Notes on a nanobody against a PadR family transcriptional regulator

The target was a bacterial PadR family transcriptional regulator, and the binder was a nanobody; residues are numbered sequentially along each chain.

Target sequence: MQTQLKRGTLEMCVLSILCRGDRYGYELVNIISDCMHITEGTIYPLMKRLKDAGSIDSYIVESQEGPPRKYYNITDSGRVIQKQQEEEWRTFSAAINRLLDGEEHRQ

Starting binder sequence: QVQLQESGGGLVQAGGSLRLSCAASGSVSSINAVGWYRQAPGKQREFVAISRDGINYYAGSVKGRFTISRDNAKNTVYLQMNSLEPEDTAVYYCNVHKGGKRYWGQGTQVTVSA

Co-folded model of the target and the binder:
Amino acid sequence: MQTQLKRGTLEMCVLSILCRGDRYGYELVNIISDCMHITEGTIYPLMKRLKDAGSIDSYIVESQEGPPRKYYNITDSGRVIQKQQEEEWRTFSAAINRLLDGEEHRQ
Amino acid sequence: QVQLQESGGGLVQAGGSLRLSCAASGSVSSINAVGWYRQAPGKQREFVAISRDGINYYAGSVKGRFTISRDNAKNTVYLQMNSLEPEDTAVYYCNVHKGGKRYWGQGTQVTVSA
Repeated sequence: MQTQLKRGTLEMCVLSILCRGDRYGYELVNIISDCMHITEGTIYPLMKRLKDAGSIDSYIVESQEGPPRKYYNITDSGRVIQKQQEEEWRTFSAAINRLLDGEEHRQ
Repeated sequence: QVQLQESGGGLVQAGGSLRLSCAASGSVSSINAVGWYRQAPGKQREFVAISRDGINYYAGSVKGRFTISRDNAKNTVYLQMNSLEPEDTAVYYCNVHKGGKRYWGQGTQVTVSA
């Protein structure tokens, strides 16, 4: 339960960030870590699973002056998945908030 | 190496149905995702559907009309297409992701007449 919920919401966040632009690895980790108490040990295995399933891809950018950087990009299927995940989350969370706010009657 | 062969395409009148099949062979264990794309003449290949982790996702233009499914015993992926429209006319391609690699079939033509 805890692991599955955490994995599902983190995936949605990763895909959302990549919808706004390609990111190299440590940049993506830093963005998420600044918002959540999540480690590299959780984020990188998630990235591998997303890439293995075709929701994201990666590419190497060579540098003449330093180590190459590995960038991640969202794919067409990843964008569709993100949209559905976000819509489902917003619908679910709105319903939960309504119940928590004491709005049991239909409006 | 995964090899994919689509079948089930053809000519159908608007409002009709077709079921596409995609037979996978070769190294078919541990497939991460299966899906369908299509390409109309003069257009870029576009996403139709994908099945990943037991969850199915659809492009907005086909949601509610198309259903992706799998038969793991036959290593076959299906696309049931209902309420077909002329805009669905395209070559349909099966797609598999395995180990970070993408595999494509050769395509099957679907033509929907008004």

The structures and effects described here were computed by a structure prediction model, not measured, and real binding may differ.

Step 1. The swaps N32D/I55R/H97I were made in the starting binder. The binder with N32D/I55R/H97I should bind the target more avidly than the parent sequence, by prediction, and it became the new parent. In the CDR2 loop, I55 had made no steady contact, while R55 formed a salt bridge with the target's E88. In CDR1, D32 stayed against the target's D52 and A53, as N32 had, and in CDR3, I97 covered A53 and G54 as H97 had. The new charge pair probably helped, but the three swaps came together, so none can take sole credit.

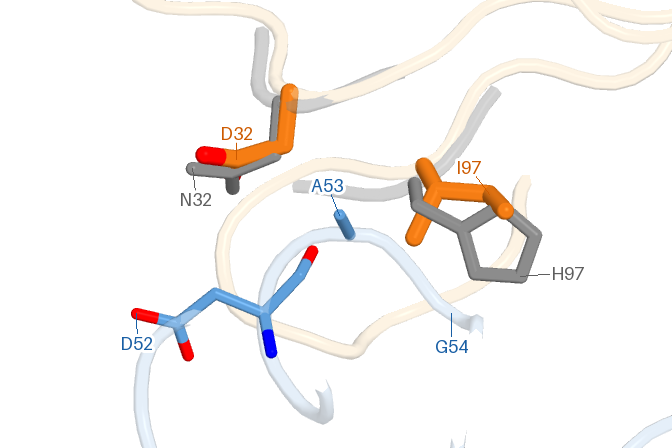
Close-up of N32D and H97I beside target residues D52, A53 and G54, with the old side chains gray, the new ones orange and the target's residues blue. Here and below, any dashes link polar atoms that lie close in one sampled model; the text follows the consensus of the predictions, so the two can differ.

Step 2. D32Q/R52Y/G99H was tried on the step 1 binder. The D32Q/R52Y/G99H variant showed much reduced predicted binding to the target, so the parent sequence stayed. R52, in CDR2, had paired with the target's E11, hydrogen-bonded to S55 and lain against A53 and I81; Y52 kept only A53. Q32 held on to D52 but lost A53, and H99 in CDR3 grazed D52 just as G99 had. A likely reason is that tyrosine has no positive charge to offer E11.

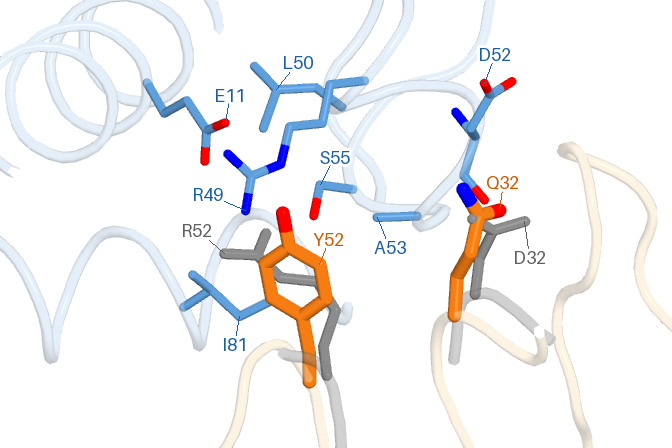
Close-up of D32Q and R52Y, with target residues including E11, D52, A53, S55 and I81.

Step 3. D32R/R52E/Y58I went into the same parent, the step 1 binder. The D32R/R52E/Y58I form of the binder was predicted to grip the target far less tightly, and it was dropped. The model could not place the new side chains reliably, so only the old contacts can be read: D32 on D52 and A53, R52 on E11, S55, A53 and I81, and Y58, in CDR2, in slight contact with V80. Glutamate at 52 would put a negative charge where arginine had met the acidic E11, which may well have hurt.

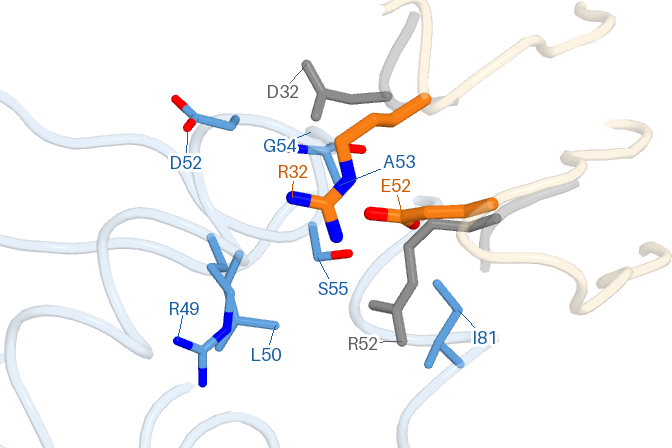
Close-up of D32R and R52E laid onto the earlier design's pose, with target residues including D52, A53, S55 and I81.

Step 4. R52V/R55T changed two CDR2 arginines of the step 1 binder. R52V/R55T predicted binding outlook: strongly negative, and the parent sequence was kept. In the parent, R52 was paired with the target's E11 and R55 with its E88. The variant's own contacts were too uncertain to interpret. Still, neither valine nor threonine carries a charge, so both salt bridges would be expected to go, and the test cannot say which mattered more.

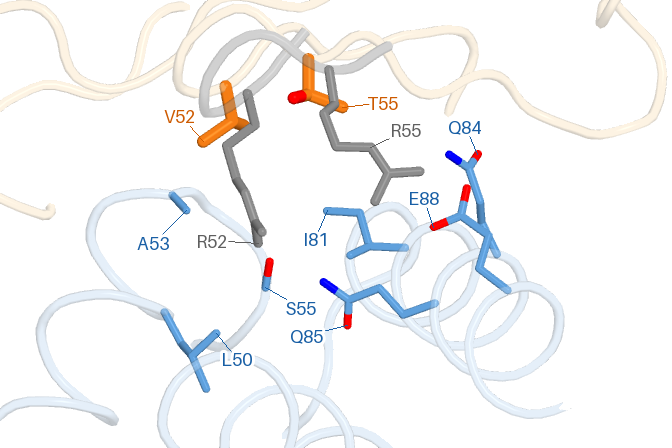
Close-up of R52V and R55T, with target residues including A53, S55, I81, Q84 and E88.

Step 5. R55T/I97Q/R102E was the next set, again on the step 1 binder. The R55T/I97Q/R102E variant was set against the parent sequence, and its predicted binding to the target was found to be inferior; the parent stayed. T55 lost the salt bridge with E88. In CDR3, E102 lost the hydrogen bond that R102's side chain had made to the backbone of G54, while Q97 still covered A53 and G54. A33 gained contact with A53, but I50 came away from S77. Losing two positive charges near an acidic surface is a plausible cause.

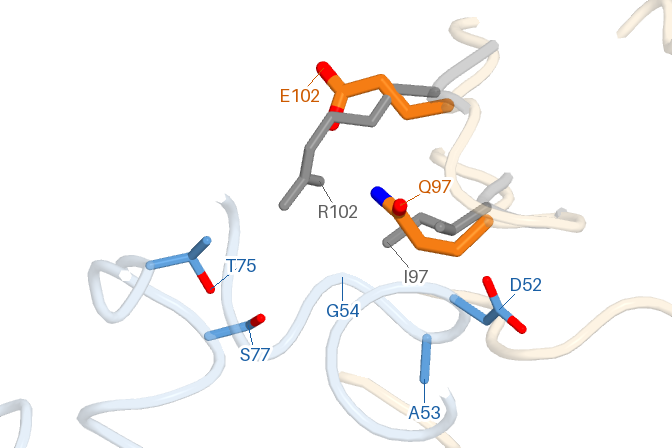
Close-up of I97Q and R102E, with target residues D52, A53, G54, T75 and S77.

Step 6. D32E/N56I/Y57H was built on the step 1 binder. The binder with D32E/N56I/Y57H should bind the target far less avidly than the parent sequence, according to the model, and was set aside. Y57, in CDR2, had lain across the target's I81 and Q84; N56 beside it had only skimmed Q84. No dependable position was predicted for the replacements. Histidine is smaller and more polar than tyrosine, so it may cover I81 less well, though the other two swaps could also have contributed.

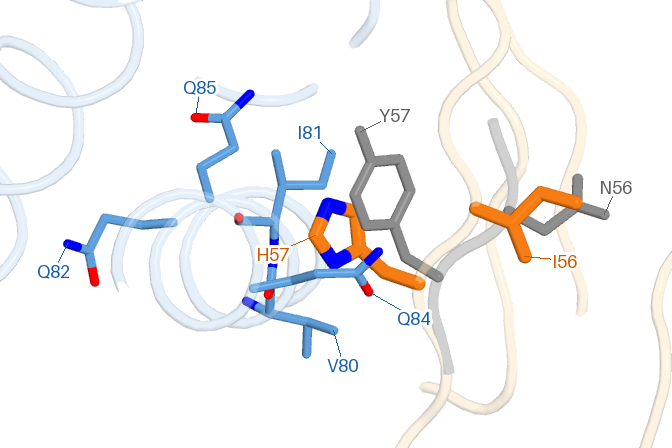
Close-up of N56I and Y57H laid onto the earlier design's pose, with target residues including V80, I81, Q84 and Q85.

Step 7. Y57D/Y58L/G100S was introduced into the step 1 binder. The Y57D/Y58L/G100S variant showed sharply reduced binding to the target in the predictions, and the parent sequence remained. The old contacts were Y57 on I81 and Q84, Y58 lightly on V80, and a backbone-to-backbone hydrogen bond between G100, in CDR3, and the target's D52. The new ones could not be read with confidence. Aspartate is small and charged, a poor substitute for an aromatic ring over I81, and this may account for part of the loss.

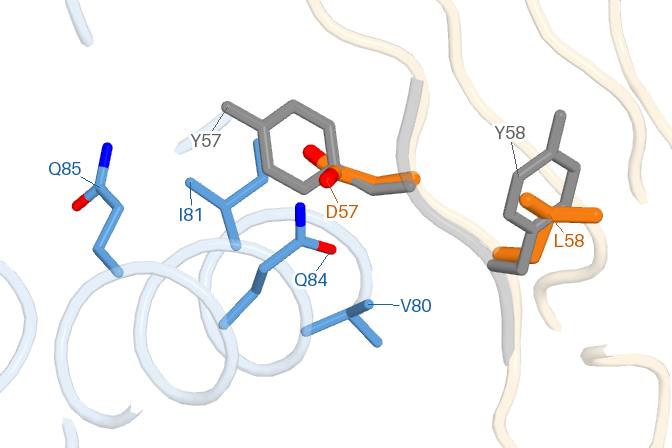
Close-up of Y57D and Y58L laid onto the earlier design's pose, with target residues V80, I81, Q84 and Q85.

Step 8. I97E/R102E placed two glutamates in CDR3 of the step 1 binder. The I97E/R102E form of the binder was expected to grip the target much less tightly, and the parent was retained. I97 had covered A53 and G54, and R102 had hydrogen-bonded to the backbone of G54. The model was unsure where either glutamate would go. The target's D52 lies close by, so added negative charge was probably unwelcome.

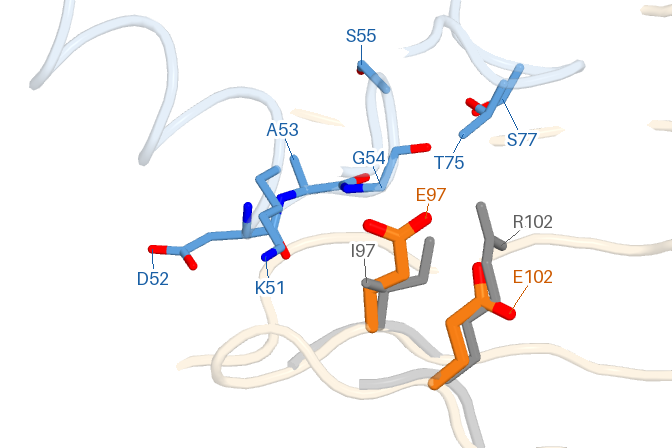
Close-up of I97E and R102E laid onto the earlier design's pose, with target residues including D52, A53, G54 and S55.

Step 9. Y58S/I97N was tried on the step 1 binder. Y58S/I97N predicted binding outlook: likely positive, and this binder became the new parent sequence. S58 touched the target's V80 as lightly as Y58 had. N97 kept A53 but let go of G54, and R102 lost its hydrogen bond to the G54 backbone, while A33 in CDR1 gained contact with A53. These contacts do not clearly explain the gain, and the two swaps were not separated.

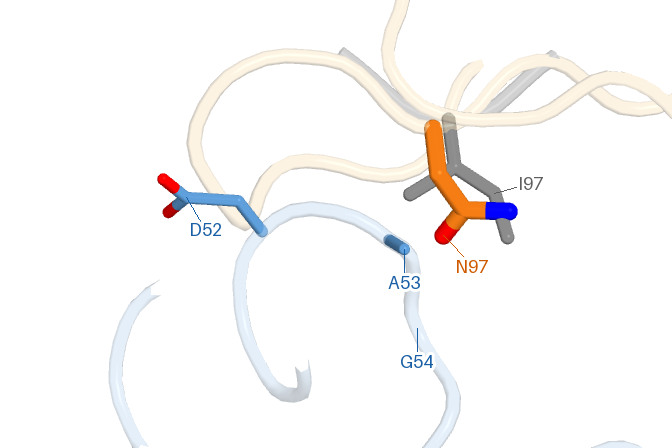
Close-up of I97N, with target residues D52, A53 and G54.

Step 10. R55H/N97Y/G99F was made in the step 9 binder. The R55H/N97Y/G99F variant was set against the parent sequence, and its predicted binding to the target was found to be far inferior; the parent stayed. H55 lost the salt bridge with E88. Y97 covered both A53 and G54, where N97 had met only A53, and F99 brushed D52 much as G99 had. The loss of the charge pair seems the likeliest reason, since the larger CDR3 side chains gave up no contact.

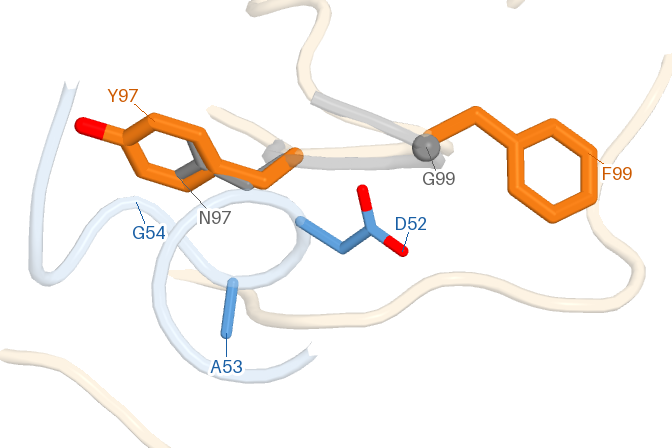
Close-up of N97Y and G99F, with target residues D52, A53 and G54.

Step 11. D32K/N97F/G100R was applied to the step 9 binder. The binder with D32K/N97F/G100R should bind the target far less avidly than the parent sequence, as modelled, and was not kept. K32 had only a glancing contact with D52 and lost A53. F97 added G54 to A53. R100 gave up the backbone hydrogen bond with D52 and sat lightly near K48 and D52. One plausible cause is the bulk of arginine in place of glycine, which may have disturbed that backbone contact.

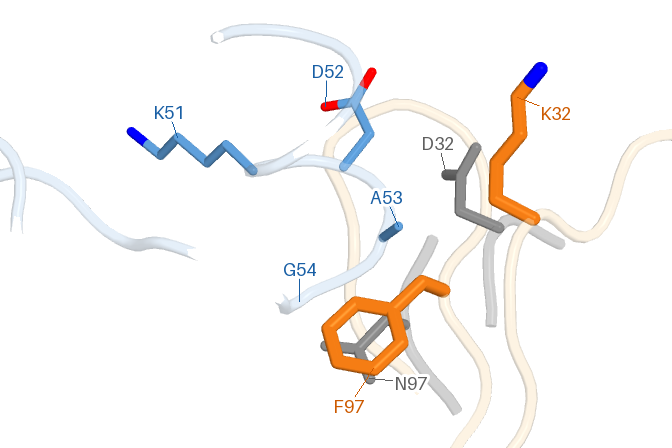
Close-up of D32K and N97F, with target residues K51, D52, A53 and G54.

Step 12. Y57R/K98E was tested on the step 9 binder. The Y57R/K98E variant showed greatly reduced predicted binding to the target, leaving the parent in place. Y57 had rested on I81 and Q84, and K98, in CDR3, had come lightly near D52. The variant's contacts could not be trusted. Arginine lacks tyrosine's aromatic ring, and glutamate would bring like charge towards D52; either may have mattered.

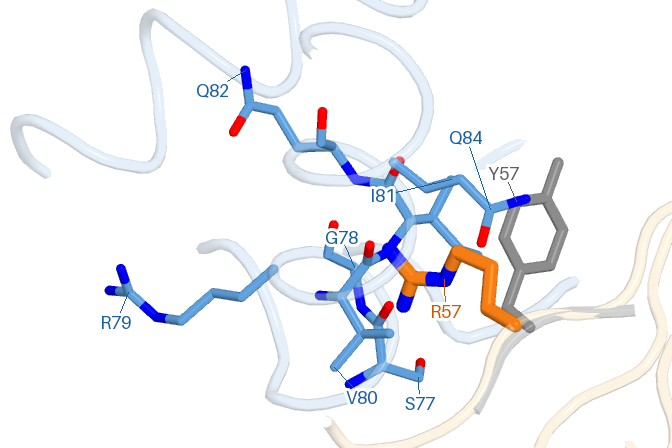
Close-up of Y57R laid onto the earlier design's pose, with target residues including S77, V80, I81 and Q84.

Step 13. R52F/G100D was made in the step 9 binder. The R52F/G100D form of the binder was predicted to grip the target less tightly, so the parent sequence stood. F52 kept A53 but lost E11, S55 and I81, and D100 lost the backbone hydrogen bond with D52. New hydrogen bonds appeared from Y57 to Q85, from N97 to the A53 backbone and from R102 to the K51 backbone. They apparently did not make up for the missing charge pair with E11.

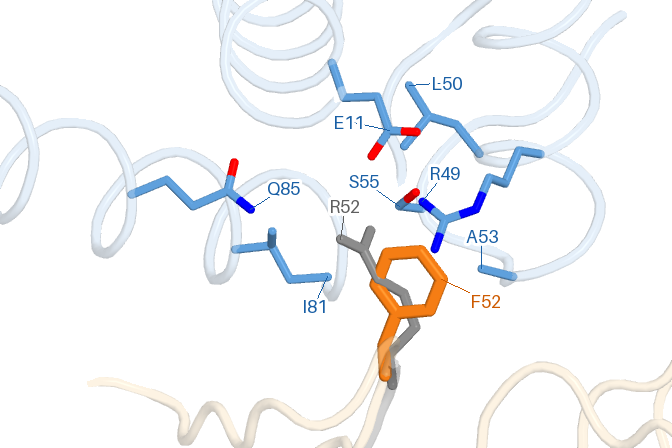
Close-up of R52F, with target residues including E11, A53, S55, I81 and Q85.

Step 14. R55T/K98L was tried on the step 9 binder. R55T/K98L predicted binding outlook: strongly negative, and the parent was kept. T55 only skimmed Q84 in place of the salt bridge with E88, and L98 lost the slight contact K98 had with D52. D32 also came off A53, and I50 came off I81. Both swaps removed a positive charge facing acidic residues, a probable cause.

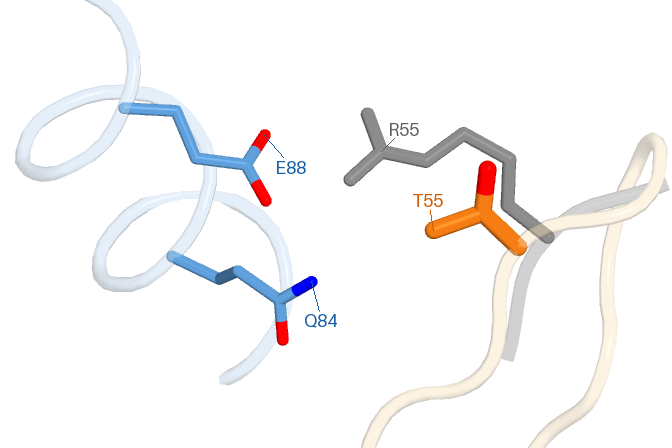
Close-up of R55T, with target residues Q84 and E88.

Step 15. D32S/Y57G was put into the step 9 binder. The D32S/Y57G variant was set against the parent sequence, and its predicted binding to the target was found to be far inferior; it was not carried forward. D32 had touched D52 and A53, and Y57 had covered I81 and Q84. The new arrangement was too uncertain to describe. Glycine has no side chain with which to cover I81, which probably cost binding.

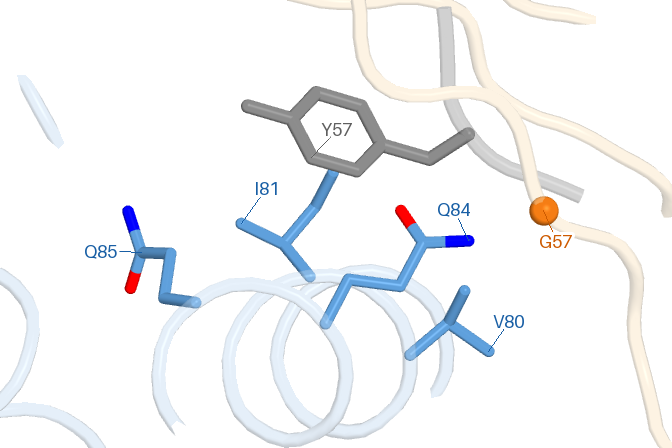
Close-up of Y57G, with target residues V80, I81, Q84 and Q85.

Step 16. D32R/N97A/R102Q was made in the step 9 binder. The binder with D32R/N97A/R102Q should bind the target less avidly than the parent sequence, in the model's estimate, and the parent stayed. R32 and A97 both still met A53, but Q102 lost the salt bridge R102 had made with D57 and only grazed G54. The backbone hydrogen bond between G100 and D52 also vanished. Glutamine is uncharged, so the lost pairing with D57 is a reasonable explanation.

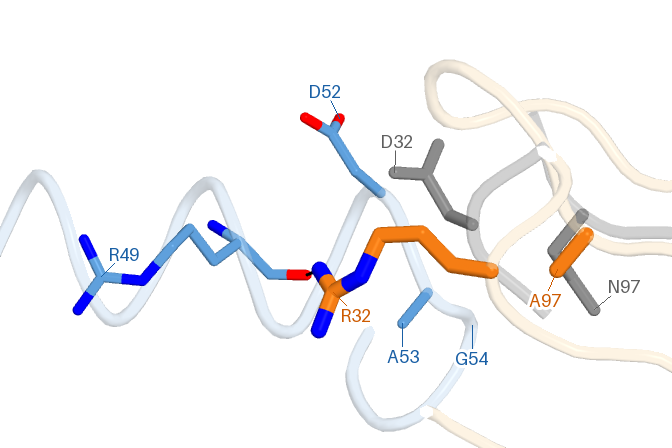
Close-up of D32R and N97A, with target residues R49, D52, A53 and G54.

The best binder overall was the one from step 9, which differs from the start by N32D/I55R/Y58S/H97N. Its predicted interface is only moderately confident.

Best binder sequence: QVQLQESGGGLVQAGGSLRLSCAASGSVSSIDAVGWYRQAPGKQREFVAISRDGRNYSAGSVKGRFTISRDNAKNTVYLQMNSLEPEDTAVYYCNVNKGGKRYWGQGTQVTVSA

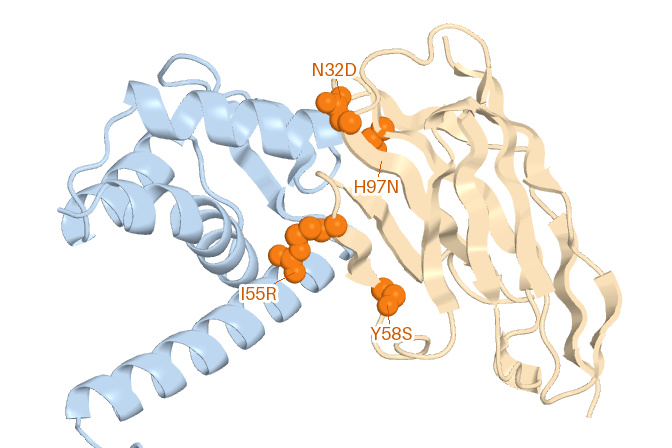
The whole complex of the best binder, pale orange, with the target, pale blue, and the side chains that differ from the start shown as orange spheres.

What this target wants from a binder

The predictions favor positive charge facing the target's scattered acids. Arginine at 52 pairs with E11, at 55 with E88 and at 102 with D57; every set that replaced one of them was predicted to be weaker, though always alongside other swaps. Lysine was not tried at any of the three.

Position 57 favors tyrosine, whose broad aromatic side chain covers I81 and Q84. Histidine, aspartate, arginine and glycine all appeared in much weaker sets. Position 58 matters less through contact: serine was in an improved set, while isoleucine and leucine were in poor ones.

Position 97 faces A53 and G54. Asparagine is the best choice so far, and isoleucine also served in an improved binder. Glutamine, glutamate, alanine, tyrosine and phenylalanine came only in weaker sets, so covering more of G54 is not enough by itself. Glycine at 100 is worth keeping for its backbone hydrogen bond with D52.

Position 32 remains a puzzle. Aspartate is favored there despite lying near the acidic D52, and the contacts do not say why. Elsewhere, new acids at 52, 57, 97, 98, 100 and 102 appeared only in weaker sets, and are best avoided. Since no swap was tested alone, single changes would be the way to settle these points.